# Editing a minibinder against AhpD

The target was the alkyl hydroperoxide reductase AhpD from Rhodopseudomonas palustris.

Target sequence: MTIEVLKERIPDFAKDVRLNLSSMASDETLGEQTKYGLLVATAIATRNVEVIAAIEAEAAGKLSPAALGAAKSAAAIMAMNNVYYRFVHLASNKDYATMPARLRMNVIANPGVDKADFELWSLAVSAINGCGMCIDSHEKVLLQAGVSTAAIQTAVRFAAIMQSVAVSIEAGAASLAVAAE

Starting 72-residue minibinder: HPSEKERALYRFIMKYYFESLEEYRDEIEADPEMMRLYQRLKELKPQPTKEAFIEFFKVWDRLVALIIKALQ

Predicted starting complex, target first:
């Protein structure tokens, strides 16, 4: 299953999403590892098994085993961090910001790929999961590392498209299930 | 002059990255150069300035490179 097959799963009420998916698929403004790791990480963040399967199939042969593993780790670790640090940000009691989290996140130090790529993928996942403090943190680290605001904007655009694809497929499937009853 | 929000963000980022090193304590403590860099990170992380933030990541990059080399 690939992106082309995934487009066929998007219902006509979401034709703009189908067009956006096509634009994302053909976009070459990011390097190959950066783009395909971003697609894998954001696909996993949607939690839609069809999207994940299609994107991993599209990324096959484009990513080393280390890069594929790092993209999956970004999604997995941000799933944890986006919950915890959204709590830290939202809680009126600011004591939590200075307390040890006691959560293991060793992959941050040794992701097995370029650390700017891992950070960008983590920002994009954090955008899907809605952790503002995580987004601001990743952005500040990325800007310090020399990653442009244009690249960051592109990463978030891809995250937004990926999420909309998952929602569109699920909405189409839910409507068909109800009608069959 | 950074706002209190920006100062909090600097502290958070440096604390976050510093804590990610916990798994590598044995490697760090066994190497005097790694230990020196680790102590420098510890000194920098409570300083919520752009200057400390920049220096933190210079030191971080060097320490992580040494850790990765040691794990090979």
């Amino acid at each position: 299953m690939t992106i082309e097959v995934l487009k066929e799963r998007i219902p006509d009420f979401a034709k703009d999403v189908r067009l956006n998916l096509s634009s994302m698929a053909s976009d070459e403004t990011l390097g190959e590892q950066t783009k395909y790791g971003l697609l894998v990480a954001t696909a996993i963040a949607t939690r839609n098994v069809e999207v994940i399967a299609a994107i991993e199939a599209e990324a096959a042969g484009k990513l080393s085993p280390a890069a594929l593993g790092a993209a999956k780790s970004a999604a997995a670790i941000m799933a944890m961090n986006n919950v915890y640090y959204r709590f830290v940000h939202l809680a009126s009691n600011k004591d939590y910001a200075t307390m040890p989290a006691r959560l293991r996140m060793n992959v941050i130090a040794n992701p097995g790929v370029d650390k700017a790529d891992f950070e960008l993928w983590s920002l994009a996942v954090s955008a899907i999961n809605g952790c503002g403090m995580c987004i601001d943190s990743h952005e500040k680290v990325l800007l310090q590392a020399g990653v442009s605001t244009a690249a960051i904007q592109t990463a978030v655009r891809f995250a937004a498209i990926m999420q909309s694809v998952a929602v569109s497929i699920e909405a189409g499937a839910a409507s068909l299930a109800v009608a069959a009853e | 002059h950074p706002s209190e929000k920006e100062r909090a963000l600097y502290r958070f980022i440096m604390k976050y990255y510093f804590e990610s090193l916990e798994e590598y304590r044995d490697e760090i403590e066994a190497d005097p150069e790694m230990m020196r860099l680790y102590q420098r990170l510890k000194e920098l992380k409570p300083q919520p300035t752009k200057e400390a933030f920049i220096e933190f990541f210079k030191v971080w990059d060097r320490l992580v490179a040494l850790i990765i080399k040691a794990l090979q």

The site was mostly helical, mixing nonpolar surface at target Tyr85, Met105, Ile108, Ala109 and Val141 with charges at Lys115, Glu119 and Lys140. The binder met it with helix 1, the following loop and helix 4. All structures and binding effects here were computed, not measured. Each design was built on and compared with the baseline, the best design so far.

1. In p.Tyr16Trp + p.Ser20Tyr + p.Phe53Thr, Tyr16 had hydrogen-bonded to target Asn81, Ser20 had touched target Ile108, and Phe53 had rested against target Lys140 and Gln144. The predicted call was far worse. The binder could not be placed reliably; perhaps the larger rings crowded helix 1 while threonine gave up helix 4 packing.

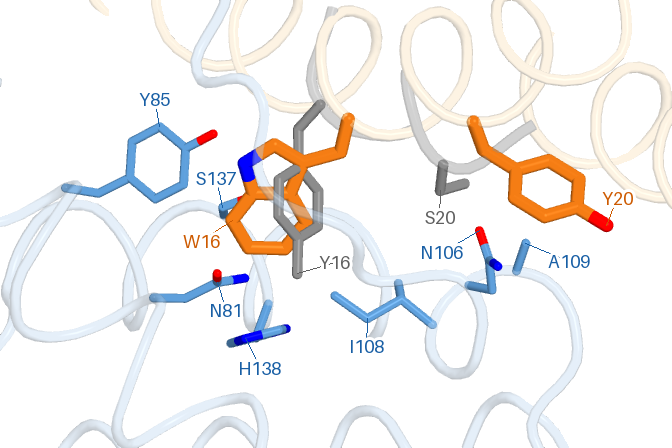
p.Tyr16Trp + p.Ser20Tyr near target Asn81, Tyr85 and Ile108, with old side chains gray, new ones orange and target residues blue. These views use one predicted model apiece and draw its polar contacts as dashes; the discussion ignores those that don't recur across predictions.

2. The binder was changed by p.Glu6Trp + p.Ile13Trp + p.Tyr17Met, all in helix 1. Glu6 had salt-bridged target Lys140, Ile13 had touched target Ser137 and Lys140, and Tyr17 had hydrogen-bonded to target Glu119. Severe impairment of predicted binding followed. No dependable complex emerged, plausibly because polar pairings were removed as bulk was added.

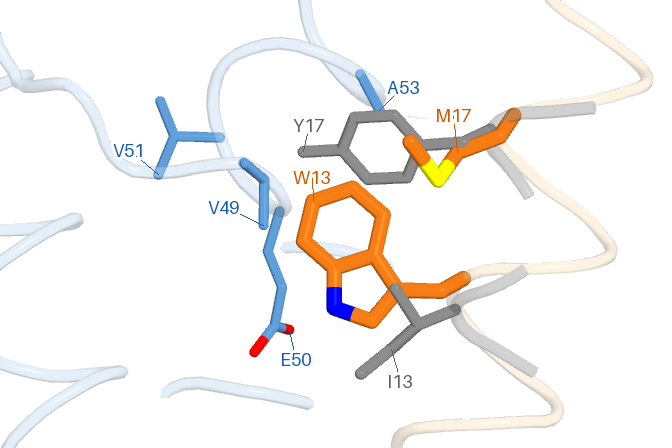
p.Ile13Trp + p.Tyr17Met near target Val49, Glu50 and Val51, with the old binder overlaid on the new pose.

3. Before p.Met14Arg + p.Ile54Lys + p.Leu66Lys, Ile54 in helix 4 had grazed target Gln144, and the others had no steady partner. Incorporating the edits was predicted to reduce affinity. Lys54 still grazed Gln144, but binder Leu9 and Tyr24 lost some packing. Charging these hydrophobic positions may have unsettled the binder's helices.

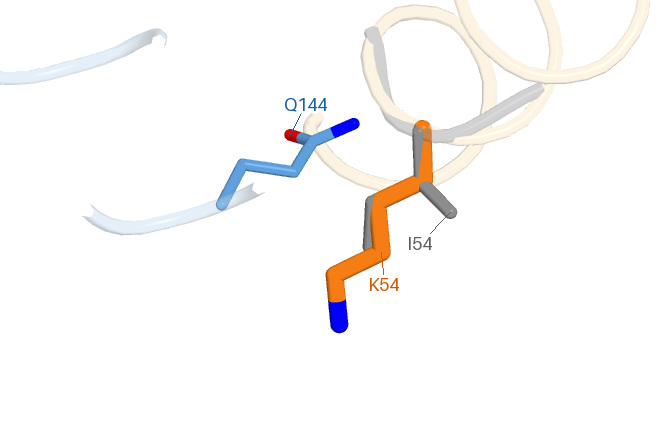
p.Ile54Lys beside target Gln144.

4. In p.Ser20Ala + p.Glu23Gly + p.Arg25Tyr, Ser20 had touched target Ile108, loop residue Glu23 had salt-bridged target Arg104 and hydrogen-bonded to Asn106, and Arg25 had lain outside the interface. The modelled binder appeared to bind about as tightly. Ala20 kept the Ile108 contact, and the Gly23 backbone bonded to Asn106, suggesting the salt bridge was dispensable.

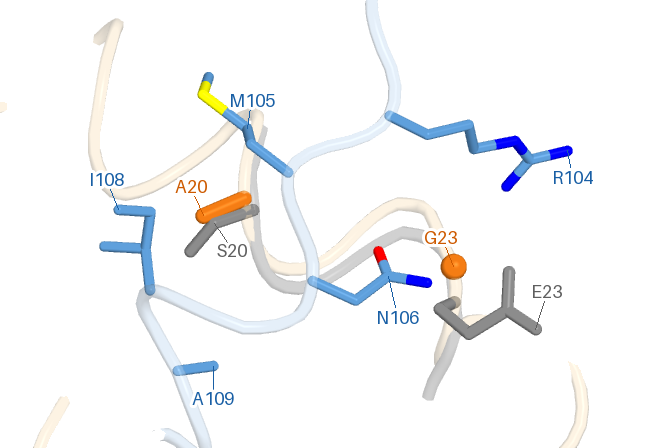
p.Ser20Ala + p.Glu23Gly near target Arg104, Asn106 and Ile108.

5. In p.Glu19Met + p.Ile54His + p.Asp61Tyr, Glu19 had brushed the target loop around Pro100, Ile54 had grazed target Gln144, and Asp61 had salt-bridged target Lys115. The computed call was far worse. Placement became uncertain; losing the helix 4 charge pair was a plausible cause, though not isolated.

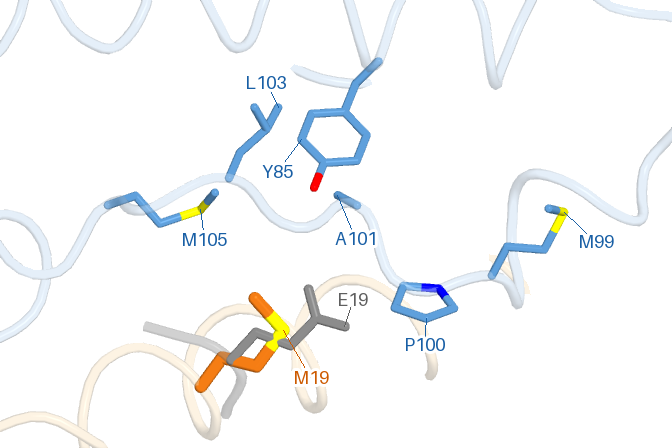
p.Glu19Met near target Tyr85, Pro100 and Ala101.

6. The binder was changed by p.Ser20Ala + p.Lys45Ala + p.Ile68Lys. Ser20 and Ile68 had touched target Ile108 and Asn110 respectively; Lys45 had no steady partner. Essentially no net effect on binding was predicted. Ala20 and Lys68 made only glancing contacts, perhaps offset by a new salt bridge from binder Lys5 to target Asp136.

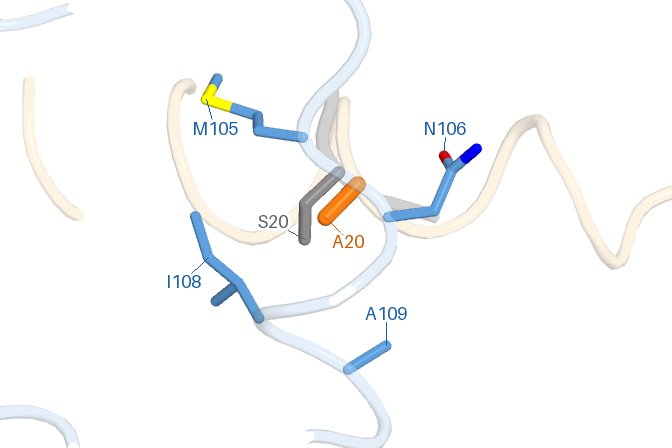
p.Ser20Ala near target Met105, Ile108 and Ala109.

7. Before p.Ser20Ala + p.Gln39Asn + p.Trp60Tyr + p.Ile68Lys, Ser20, Trp60 and Ile68 had lain against target Ile108, Ala109 and Asn110 respectively, with Gln39 off the interface. Incorporating these was expected to leave affinity about unchanged. The replacements kept those partners, which probably explained the tolerance.

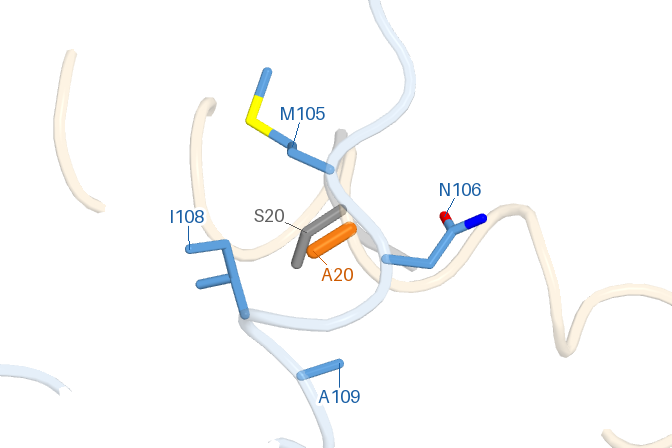
p.Ser20Ala beside target Ile108 and Ala109.

8. In p.Tyr16Ile + p.Tyr17Asn + p.Trp60Met, the tyrosines had flanked target Ile108 and bonded to Asn81 and Glu119, while Trp60 had covered target Ala109. The modelled binder appeared to bind less tightly. Ile16 still touched target Tyr85 and Met105, Asn17 bonded to target Lys115, and Met60 kept Ala109. The shorter side chains at 16 and 17 apparently could not match tyrosine's combination of broad ring and far-reaching hydroxyl.

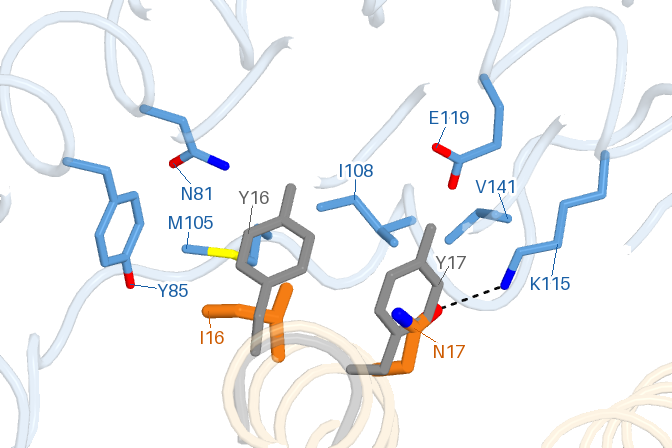
p.Tyr16Ile + p.Tyr17Asn near target Asn81, Ile108, Lys115 and Glu119.

9. In p.Tyr17Lys + p.Glu19Ile + p.Glu23Tyr, Tyr17 had engaged target Ile108, Val141 and Glu119, Glu19 had brushed the target's Pro100 loop, and Glu23 had paired with target Arg104. The predicted call was far worse. The binder docked differently, with Lys17 near the like-charged target Arg9 and the other new residues disengaged. Lysine probably replaced the ring's packing poorly.

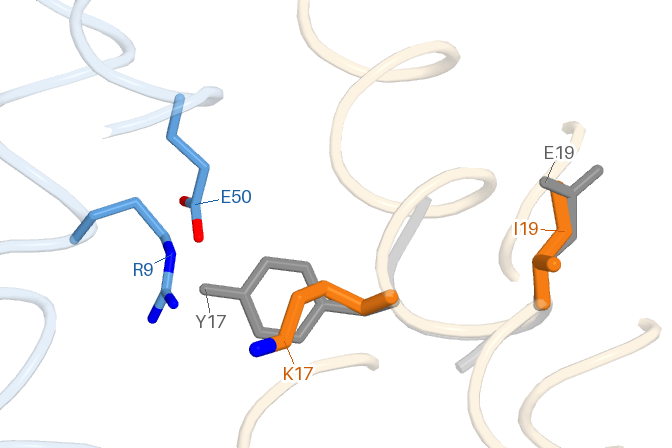
p.Tyr17Lys + p.Glu19Ile with target Arg9 and Glu50, the old binder overlaid on the new pose.

10. The binder was changed by p.Phe18Leu + p.Arg25Met + p.Val64Thr + p.Ile68Lys. Only Val64 and Ile68, in helix 4, had steady partners, target Ala109 and Asn110. A slight enhancement of predicted binding followed, and this became the baseline. Thr64 kept Ala109 and hydrogen-bonded to target Lys115, while Lys68 only skimmed Asn110. A hydroxyl on a valine-sized side chain may have helped, though no edit could be credited alone.

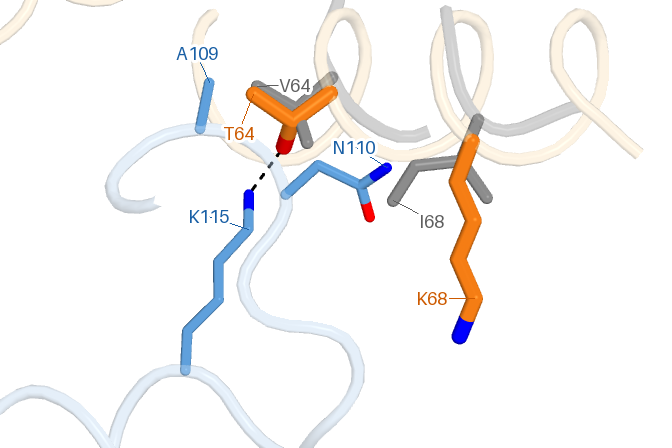
p.Val64Thr + p.Ile68Lys near target Ala109, Asn110 and Lys115.

11. Before p.Ala8Glu + p.Ser20Ala + p.Trp60Tyr, Ala8 had no steady partner, while Ser20 and Trp60 had touched target Ile108 and Ala109. Incorporating them was predicted to make little difference to affinity. Ala20 kept its contact and Tyr60 touched only lightly, perhaps balanced by binder Glu19 bonding to the target Ala101 backbone.

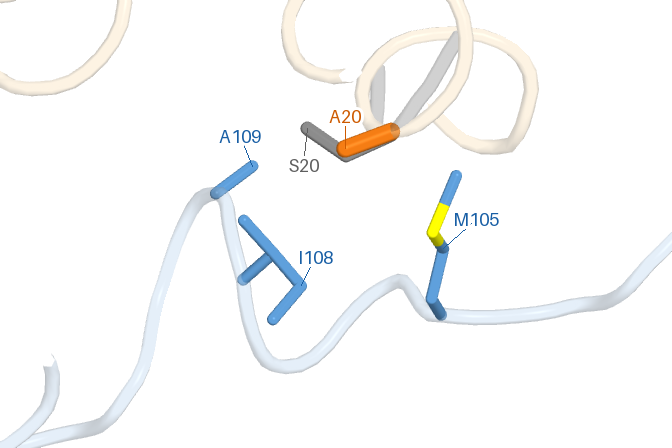
p.Ser20Ala near target Met105 and Ile108.

12. In p.Phe12Leu + p.Asp61Gln + p.Thr64Asp, Phe12 had nestled against target Tyr85, Met133 and Ser137, and both Asp61 and Thr64 had engaged target Lys115. The modelled binder appeared to bind far less tightly. Without a trustworthy complex, I could only suspect lost aromatic packing and disturbed pairing with the lysine.

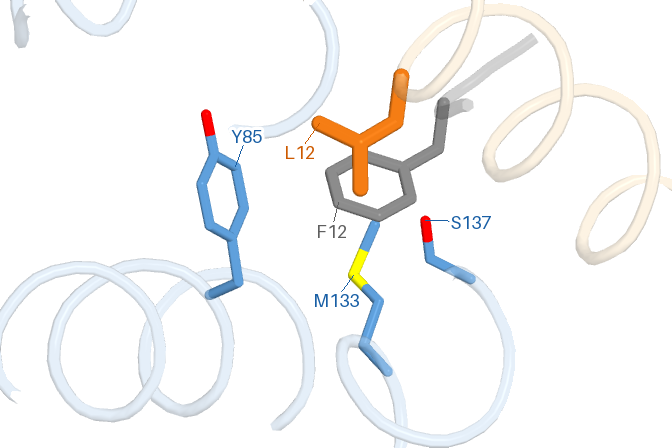
p.Phe12Leu near target Tyr85, Met133 and Ser137.

13. In p.Lys15Phe + p.Tyr16Trp + p.Tyr24Asn, the old residues had hydrogen-bonded respectively to the target's Met99 backbone, Asn81 and the Asn106 backbone. The computed call was worse. Trp16 reached target Met78, Cys134 and His138, Phe15 grazed target Tyr85, and Asn24 bonded to target Asn110. The wider packing apparently did not repay the original hydrogen bonds.

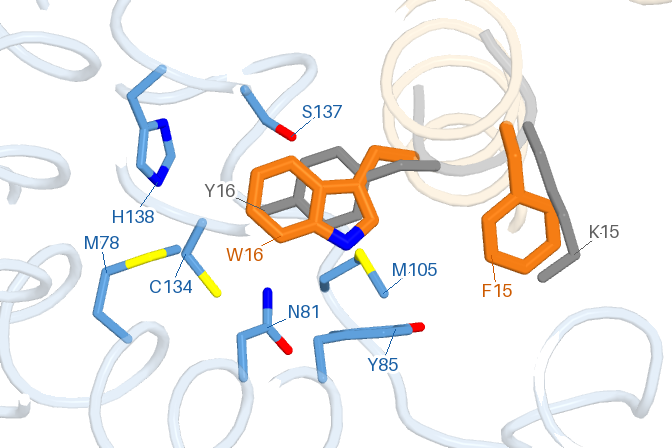
p.Tyr16Trp + p.Lys15Phe near target Met78, Asn81, Tyr85 and His138.

14. The binder was changed by p.Tyr24Leu + p.Thr64Val + p.Lys68Val. Tyr24 and Thr64 had hydrogen-bonded to target Asn106 and Lys115, and Lys68 had skimmed target Asn110. Impaired binding was predicted. The binder shifted, setting the new residues against target Ala174, Leu176 and Ala179. Exchanging directional bonds for nonpolar surface may have made docking less specific.

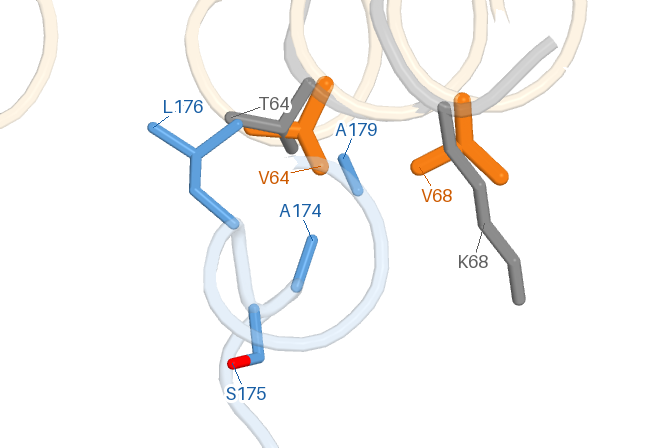
p.Thr64Val + p.Lys68Val near target Ala174, Leu176 and Ala179, with the old binder overlaid on the new pose.

15. Before p.Ser20Ala + p.Glu23Gly + p.Pro46Lys, Ser20 had touched target Ile108, Glu23 had engaged target Arg104 and Asn106, and Pro46 in helix 3 had no steady partner. Incorporating these was predicted to boost affinity, giving a new baseline. Ala20 kept Ile108, the Gly23 backbone bonded to Asn106, and Lys46 stayed off the target. Design 4 made the same contacts without gain, so they did not explain this; Lys46 or the changed background may have mattered.

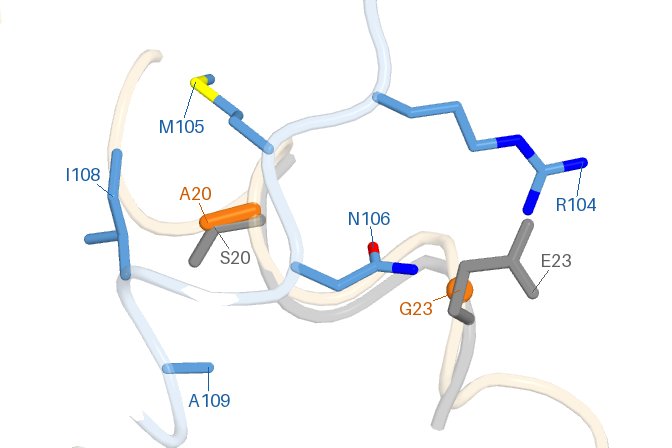
p.Ser20Ala + p.Glu23Gly beside target Arg104, Asn106 and Ile108.

16. In p.Phe57Met + p.Trp60Tyr + p.Lys68Val, all in helix 4, the old residues had met target Val141, Ala109 and, faintly, Asn110. The modelled binder appeared to bind slightly more tightly and became the baseline. Met57 kept Val141, Tyr60 touched lightly, and Val68 settled against Asn110, although binder Gly23 lost its hydrogen bond. Firmer packing at 68 possibly contributed, but valine there had not rescued design 14.

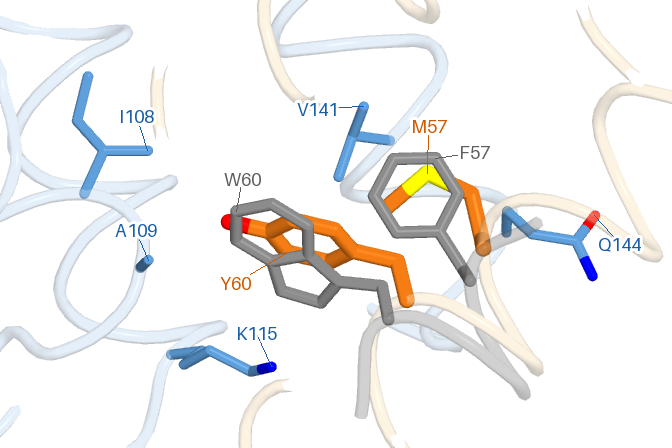
p.Trp60Tyr + p.Phe57Met near target Ala109, Lys115 and Val141.

17. In p.Tyr17Lys + p.Glu19Ile + p.Val68Met, Tyr17 had engaged target Ile108, Val141 and Glu119, Glu19 had bonded to the target Ala101 backbone, and Val68 had touched target Asn110. The predicted call was far worse. No reliable placement remained. Design 9 shared the first two edits, implicating that pair without separating them.

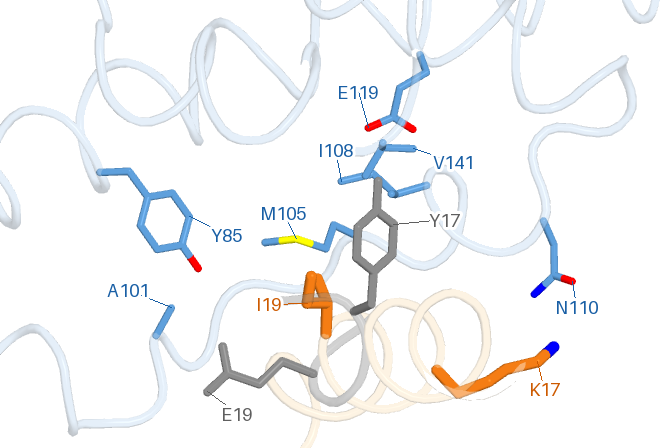
p.Glu19Ile + p.Tyr17Lys near target Ala101, Ile108, Glu119 and Val141.

Design 16 was the best overall, with a confidently modelled interface and far better predicted binding than the start. It carried p.Phe18Leu + p.Ser20Ala + p.Glu23Gly + p.Arg25Met + p.Pro46Lys + p.Phe57Met + p.Trp60Tyr + p.Val64Thr + p.Ile68Val.

Final sequence: HPSEKERALYRFIMKYYLEALEGYMDEIEADPEMMRLYQRLKELKKQPTKEAFIEFMKVYDRLTALIVKALQ

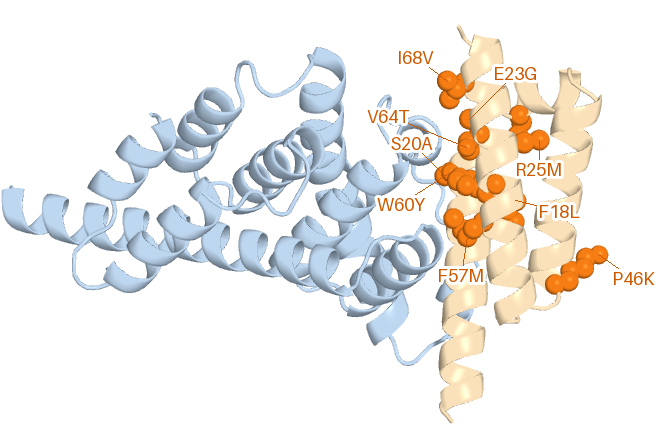
The final complex, with the target pale blue, the binder pale orange and side chains differing from the start as orange spheres.

Because edits came in groups, preferences at single positions remained inferences. The predictions favored keeping the binder's helix 1 face: aromatic Phe12, aliphatic Leu9 and Ile13, acidic Glu6 opposite target Lys140, and tyrosines at 16 and 17 that packed around target Ile108 while bonding to Asn81 and Glu119. They also favored binder Lys15, Glu19 and Tyr24 bonding to the target backbone and, in helix 4, Phe53 for packing, with Asp61 and Thr64 facing target Lys115. Binder positions 20 and 23 accepted small residues, 60 took tryptophan or tyrosine, and 57 and 68 accommodated modest nonpolar side chains. The predictions disfavored combinations that added bulky rings to the helix 1 face, replaced Tyr16, Tyr17, Tyr24 or Asp61, or put charges at hydrophobic positions 14, 54 and 66.